The target was a periplasmic heavy metal sensor from Cyanophyceae, and the sequence used may be a single domain of that protein. Its binding site lay across two neighbouring helical stretches and the adjoining loops, and the binder was a 71-residue minibinder. All structures and binding effects described here came from computation, not from measurement.

Target sequence: MHRVAGLAWVQPWVKVATPHLSPGLPKSPYADQPESPVRGLTAQEVDDLLQGRGAGLARMAELNSYPGPRHVLDLREELALSPAQEQVIQGVFAEMQTQAQTLGKAIVEQEQAVSQVFATAAITPEQLHQQIQEIAQLYGELRAVHLQAHLEITPILSATQIARYDQLRGYADNASRVPHQHH

Starting design: MKTKKKTKKTGGGFSEKDELRRELAEVQQELERFQRLYKENKGNPKLAPFLKKAIPNLQAEIAKLKKELQQ

Structure prediction before any mutation:
């Protein structure tokens, strides 16, 4: 085996890995997904939804000096969180995670339902519209869960802690930001 | 910023009491801030219970620090 970084060789993936057709032929970005039980989502998207990860849903808050509870807790030592700050932010984070995981599971289940109806060729335009609208509503609720957690924890932090957070996260240029009016 | 340790010996209890007074002021300010946030957020079921839980802990810390200052 020449590409060694691999695991054992009997490495199953070497046997099923990536045969190439021709160097010039583009493959679908979905070529490795026909075996997924949720053909509307990648395996990574399913895992993110089930784990309640934000996956960019709260980017607008992060970029506007509304820190997120997960990353604030990860930086608790660098931000010098008090025990009381940590206690409240941990509670908000746990509540957000519970809601995000519930919504994420509902989204995966609805995507599976749409995938199954497509697989049977039984879907109608009216059914499609209804099912996609239900999924869109769940994503809207999921995004709101994440954004609300950012809104709730931001006034728990001092202005100095928020500025330090922005620096540590790489958002150091905040000249375009509007100052917060919470306190 | 309650996690500071008393790391330097500067000559006796006077300096240690000054550090305790600074710590007490910080916790008192935090208590006032949390009490205000709780009042402003009483209708938020996703934030208010956590603030309500934290407030007695801050009050107990204040009582502890006041007792240490009397020694």
């Amino acid at each position: 085996m020449h590409r060694v970084a691999g695991l054992a060789w009997v490495q199953p993936w070497v046997k099923v890995a990536t045969p190439h057709l021709s160097p010039g032929l583009p493959k679908s970005p979905y070529a490795d997904q026909p075996e997924s039980p949720v053909r509307g989502l990648t395996a990574q998207e399913v895992d993110d939804l089930l784990q309640g990860r934000g996956a960019g849903l709260a980017r607008m808050a992060e970029l506007n000096s509304y820190p997120g509870p997960r990353h604030v807790l990860d930086l608790r030592e660098e931000l010098a969180l008090s025990p009381a700050q940590e206690q409240v932010i941990q509670g908000v984070f746990a509540e957000m995670q519970t809601q995000a995981q519930t919504l994420g599971k509902a989204i995966v289940e609805q995507e599976q339902a749409v995938s199954q109806v497509f697989a049977t060729a039984a879907i109608t335009p009216e059914q499609l519209h209804q099912q996609i609208q239900e999924i869109a509503q769940l994503y809207g609720e999921l995004r709101a869960v994440h954004l609300q957690a950012h809104l709730e924890i931001t006034p728990i932090l001092s202005a100095t802690q928020i500025a330090r957070y922005d620096q540590l996260r790489g958002y150091a240029d905040n000249a375009s930001r509007v100052p917060h009016q919470h306190h | 910023m309650k996690t500071k340790k008393k790391t330097k010996k500067t000559g006796g209890g006077f300096s240690e009491k000054d550090e305790l007074r600074r710590e007490l002021a910080e916790v008192q300010q935090e208590l006032e801030r949390f009490q205000r946030l709780y009042k402003e957020n009483k209708g938020n079921p996703k934030l208010a219970p956590f603030l309500k839980k934290a407030i007695p802990n801050l009050q107990a810390e204040i009582a502890k620090l006041k007792k240490e200052l009397q020694q």

On the target, one helical stretch ran from Ala84 to Gln99 and included Val88, Gly91 and Val92. The other supplied Gln148, Glu152, Pro155 and Ile156, with Ser82, Leu157 and Ser158 in loops nearby. The binder presented two helices and their connecting loop to this site. In each round, a script made one substitution in the working design, the best so far, and the variant was compared with that design.

Round 1 tested Arg33Asn in the binder's first helix, where the arginine hydrogen-bonded to the backbone of target Pro155 and Leu157. The substitution left predicted binding unchanged and was not adopted. Asn33 kept the bond to Pro155 but not to Leu157, and binder Phe50 lost contact with target Glu95. A neutral hydrogen-bond donor apparently could stand in for the long, charged side chain.

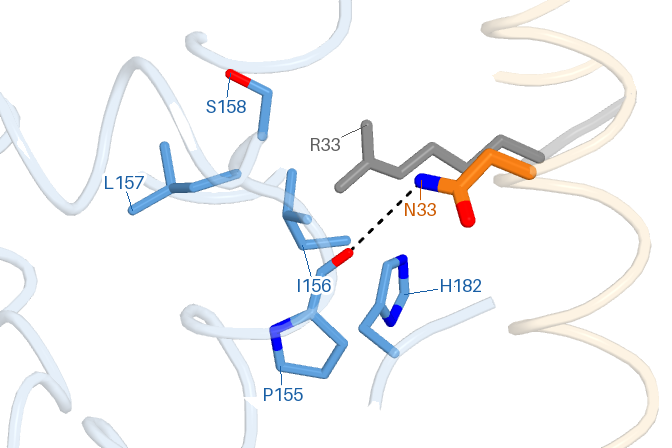
Arg33Asn beside target Pro155, Ile156, Leu157 and Ser158, with the old side chain in gray, the new one in orange and target residues in blue. Only one of the repeated predictions is pictured each time, with dashes for its possible hydrogen bonds; the text goes by what most predictions agree on, which may be fewer bonds.

Round 2 introduced Lys53Ala in the second helix, at a lysine that only grazed target Gln87. The prediction flagged this variant as probably looser than the working design, and it was set aside. Alanine was equally marginal against Gln87, while binder Arg33 lost its bond to the target Leu157 backbone. The local contacts did not explain the decline.

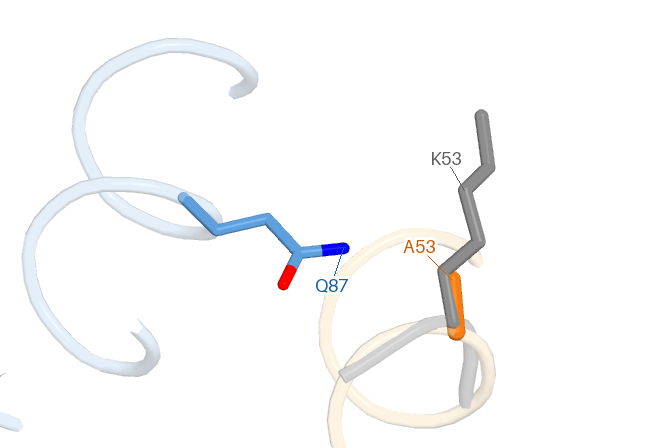
Lys53Ala and target Gln87.

Round 3 examined Leu47Tyr, near the start of the second helix, where leucine rested against target Glu152. Placed in the working design, it shifted predicted binding sharply for the worse and was rejected. Tyrosine still met Glu152 but gained no new partner. Binder Lys46 lost both its hydrogen bond and its packing with target Gln99, and Phe50 lost contact with target Glu95. The ring and its polar hydroxyl may have fitted poorly enough to unsettle these neighbours.

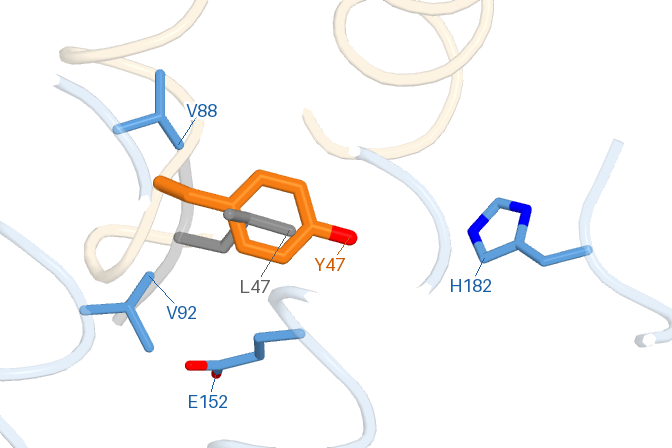
Leu47Tyr among target Val88, Val92, Glu152 and His182.

Round 4 made Lys46Leu in the connecting loop, where lysine lay against target Glu95 and Gln99 and hydrogen-bonded to the latter. The variant's predicted affinity decreased, so the lysine stayed. Leu46 touched target Val92, Glu95, Gln148 and Glu152 but no longer Gln99, and binder Arg33 again lost its bond to Leu157. Broader contact was probably a poor exchange for removing a positive, hydrogen-bonding group from these largely polar and acidic surroundings.

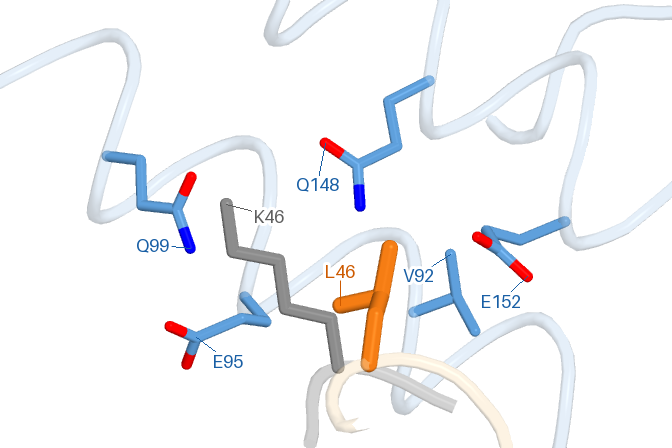
Lys46Leu with target Val92, Glu95, Gln99, Gln148 and Glu152.

Round 5 tested Arg33Thr, replacing the arginine that bonded to the backbone of target Pro155 and Leu157. The substitution greatly weakened predicted binding and was discarded. Thr33 merely brushed Pro155 and made neither hydrogen bond. Given the tolerance for asparagine, the likely problem was that threonine's hydroxyl sat too close to its own helix to reach the target backbone.

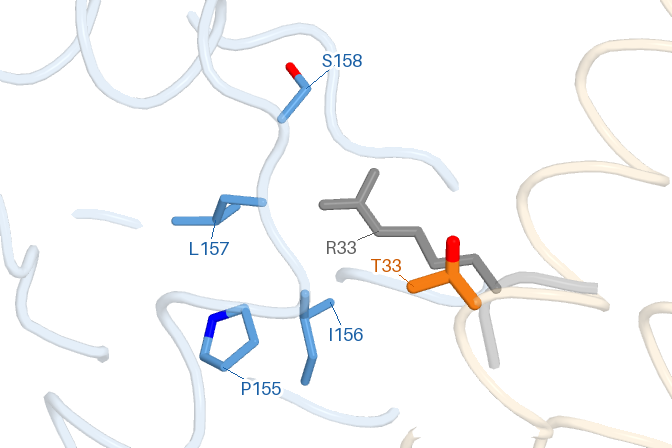
Arg33Thr near target Pro155, Ile156, Leu157 and Ser158.

Round 6 tried Lys53Leu at the lysine that made only glancing contact with target Gln87. This variant was flagged as probably a looser binder than the working design and was not kept. Leucine also scarcely reached Gln87, and no other contact changed. Since both nonpolar replacements fared worse, the lysine's charge or polarity may have mattered, although the contacts did not show how.

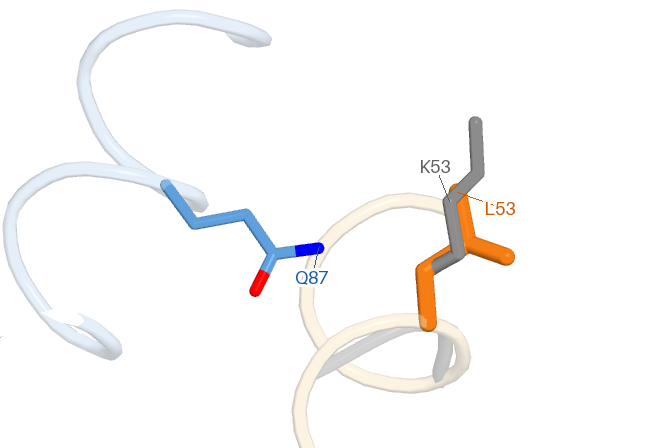
Lys53Leu and target Gln87.

Round 7 introduced Phe50Lys in the second helix, where the ring covered target Val88, Gly91, Val92 and Glu95. In the working design, the substitution left predicted binding about where it was, and it was not carried forward. Lys50 touched only Gly91 and Val92. Binder Lys46 traded target Gln99 for a salt bridge with Glu95, and binder Asn57 lost its hydrogen bond to target Gln87. Meanwhile, binder Arg33 and Arg36 gained contact with target Ile156 and His183, respectively. These gains, together with the nonpolar stem of the new lysine, may have offset the loss of the ring.

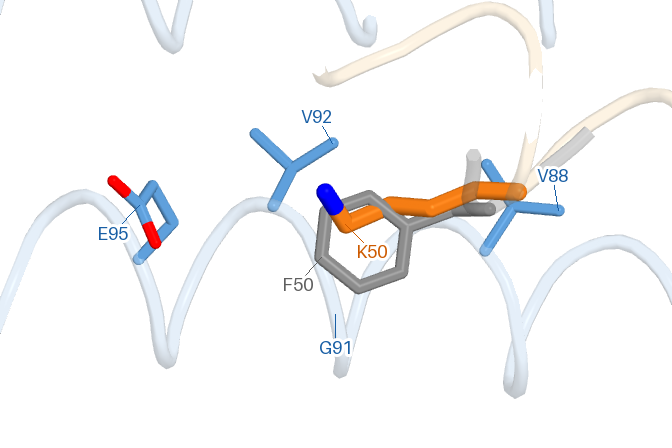
Phe50Lys over target Val88, Gly91, Val92 and Glu95.

Round 8 examined Leu47Phe, at the leucine that leaned on target Glu152. The variant's predicted affinity increased, and it became the working design. Phe47 kept Glu152 and also reached target Val92 and Ile156, spanning both helical stretches. Binder Arg33 gained contact with Ile156, and Lys46 formed a salt bridge with Glu95. Packing was lost between Lys46 and target Gln99, Phe50 and Glu95, and binder Leu51 and target Val88. The ring probably filled the nonpolar space between the target helices better than leucine did. Tyrosine differs only by a hydroxyl, so its opposite result suggested that this space did not readily accommodate that extra polar group.

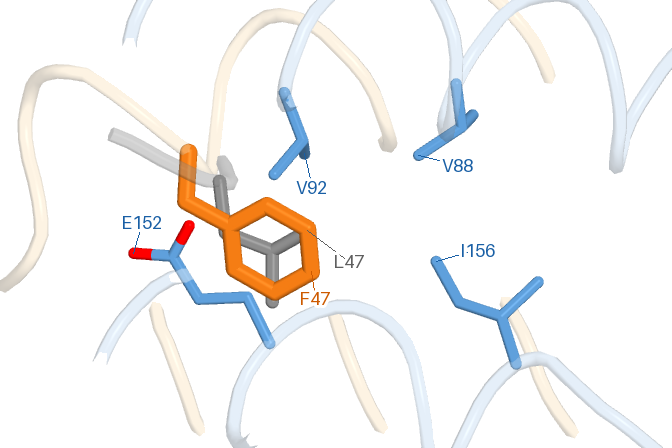
Leu47Phe among target Val88, Val92, Glu152 and Ile156.

Round 9 made Ala54Val in the second helix, where the alanine methyl only just reached target Ala84 and Val88. The substitution strengthened predicted binding and joined Leu47Phe in the working design. Val54 sat against target Ala84, Gln87 and Val88. Binder Phe50 recovered its contact with Glu95, and Arg33 re-established its bond to the Pro155 backbone. The added methyl groups likely closed a small gap over a mostly nonpolar part of the target helix.

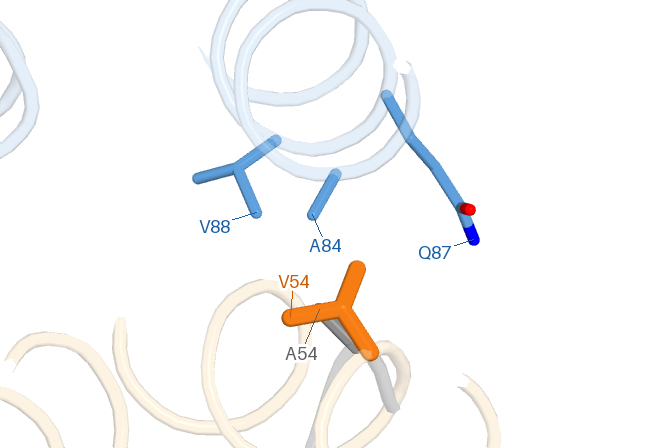
Ala54Val facing target Ala84, Gln87 and Val88.

Round 10 tested Val54Met, replacing the valine in contact with target Ala84, Gln87 and Val88. The variant was predicted to be much looser than the working design, so valine was retained. Methionine touched Ala84 and Gln87 but not Val88. Binder Phe34 also lost target Gln85, and Phe50 lost Glu95. The space appeared to be shallow: alanine underfilled it, valine suited it, and the longer methionine probably disturbed the seating of the binder.

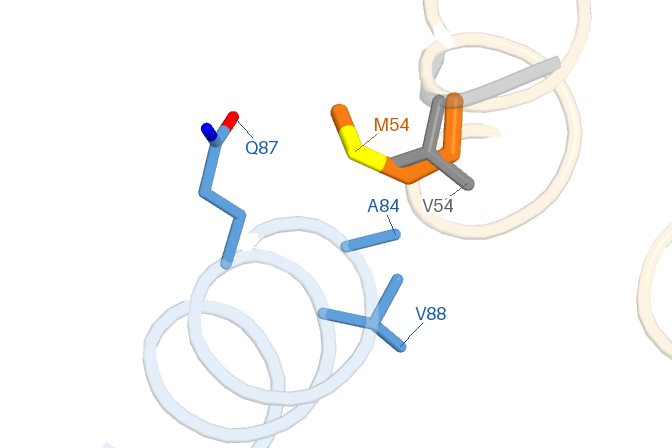
Val54Met facing target Ala84, Gln87 and Val88.

Round 11 tried Glu26Gln in the first helix, at a glutamate with no consistent target contact. When placed in the working design, it left predicted binding essentially where it had been and was not adopted. Gln26 likewise had no lasting partner. The position seemed to lie too far from the target for the loss of its charge to matter.

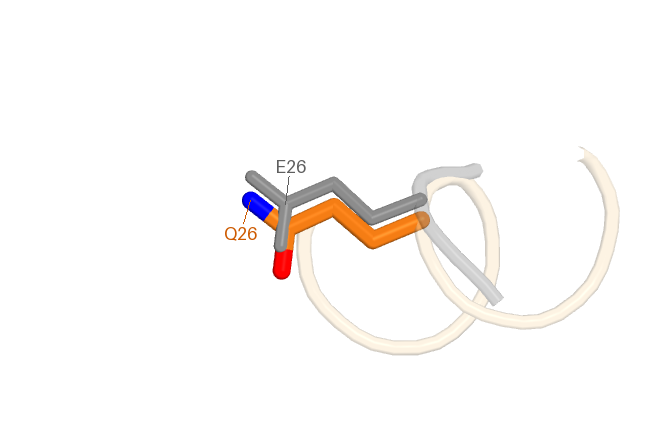
Glu26Gln, with no target residue close enough to be drawn.

Round 12 introduced Arg33His, at an arginine that now lay against target Ile156 as well as bonding to the Pro155 and Leu157 backbone. The variant's predicted affinity was maintained, and the working design kept arginine. His33 preserved only the hydrogen bond to Pro155. Histidine and asparagine both made this bond and were tolerated, whereas threonine did not, which suggested that it was the position's most important interaction.

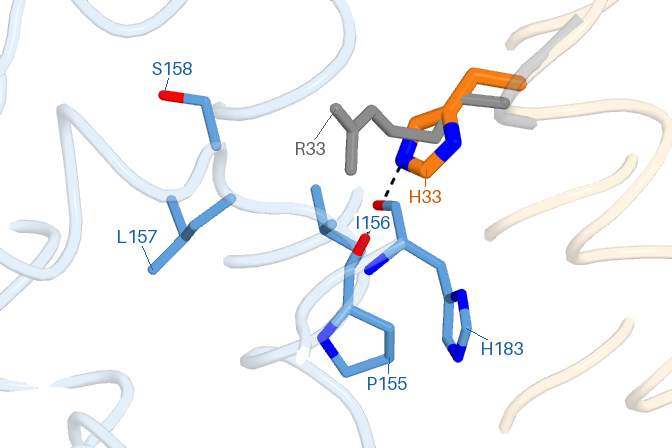
Arg33His beside target Pro155, Ile156, Leu157 and Ser158.

Round 13 examined Glu30Asp in the first helix, where glutamate hydrogen-bonded to target Ser82. The substitution left predicted binding much the same and was not taken forward. Asp30 kept the bond to Ser82. Binder Arg33 gained a hydrogen bond to the target Ile156 backbone, while Phe50 lost contact with Val88. Either length of acidic side chain apparently brought a carboxylate within reach of the serine.

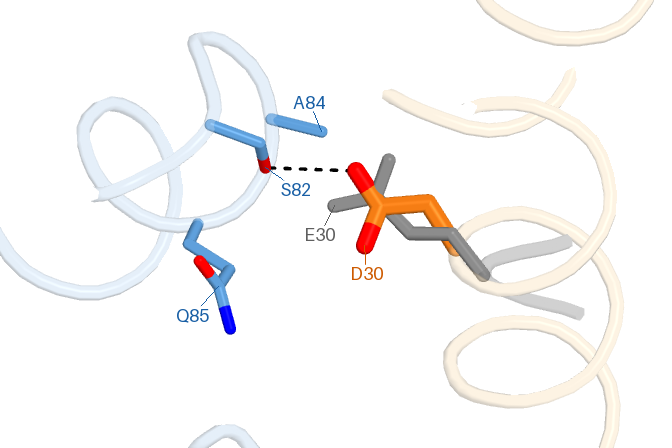
Glu30Asp near target Ser82, Ala84 and Gln85.

Round 14 made Asn57Ser in the second helix. The asparagine had hydrogen-bonded to target Gln87 in the starting design but by now only skimmed it. In the prediction, the variant was probably indistinguishable from the working design, which stayed as it was. Ser57 made no persistent contact, suggesting that this peripheral position had been contributing little.

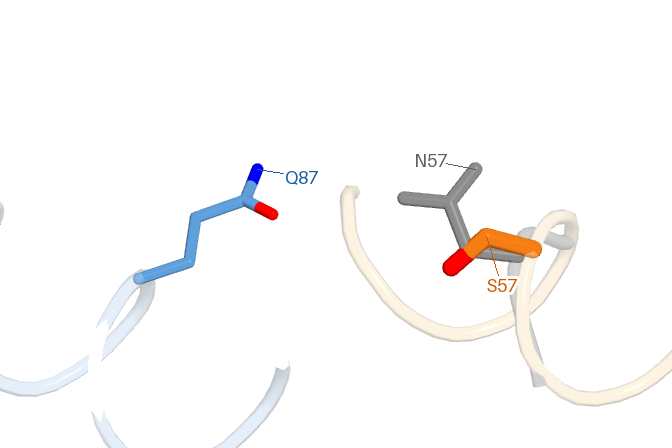
Asn57Ser and target Gln87.

Round 15 tested Phe34Val in the first helix, where the ring nestled among target Ala84, Gln85, Val88 and Ile156. The substitution shifted predicted binding strongly in the unfavorable direction and was rejected. The variant could not be placed reliably on the target, so its contacts could not be described. Valine was presumably too small to replace a ring that bridged both helical stretches, and it is also a weaker helix former.

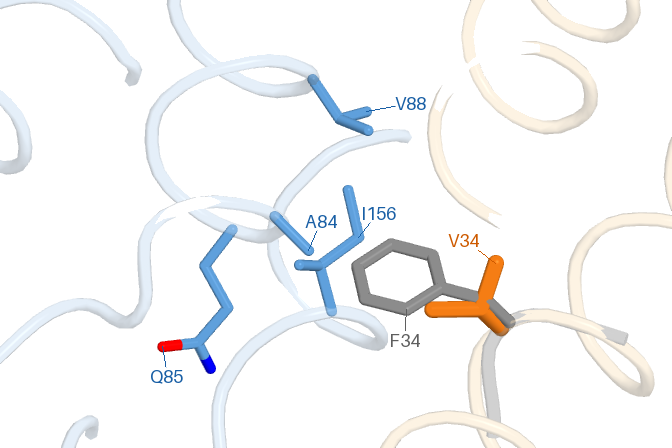
Phe34Val with target Ala84, Gln85, Val88 and Ile156, the variant being laid onto the earlier design's pose.

The best design overall was the starting sequence with Leu47Phe+Ala54Val. It was predicted to bind far better than the starting design, and its interface was modelled with confidence.

Final design: MKTKKKTKKTGGGFSEKDELRRELAEVQQELERFQRLYKENKGNPKFAPFLKKVIPNLQAEIAKLKKELQQ

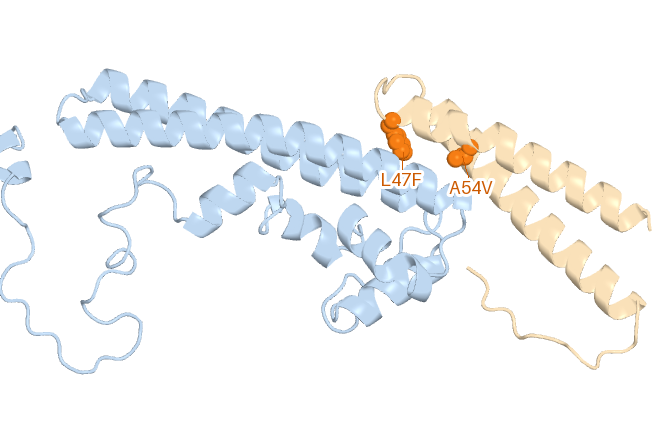
The whole final complex, with the target in pale blue, the binder in pale orange and the side chains that differ from the start as orange spheres.

Taken together, the predictions favored a closely fitted nonpolar core over target Ala84, Val88, Val92 and Ile156. They favored phenylalanine at binder positions 34 and 47, each bridging the target's helical stretches, and a compact valine at 54. Binder Phe50 extended this core but could be exchanged for lysine. Binder Leu37, against target Pro155 and Ile156, and Leu58, against Ala84, completed it, although neither was varied.

Around the core, the predictions favored polar side chains on the binder. Position 33 called for a donor able to reach the target Pro155 backbone, such as arginine, asparagine or histidine. Lysine was preferred at 46, near target Glu95, and also at 53, for reasons that remained unclear. Either acidic residue served at 30, opposite target Ser82, while Asn44, bonded to target Glu152, went untested. Positions 26 and 57 accepted the conservative changes tried. The predictions argued against shrinking Phe34, adding a hydroxyl to the ring at 47, lengthening the side chain at 54, placing threonine at 33, or making Lys46 or Lys53 nonpolar.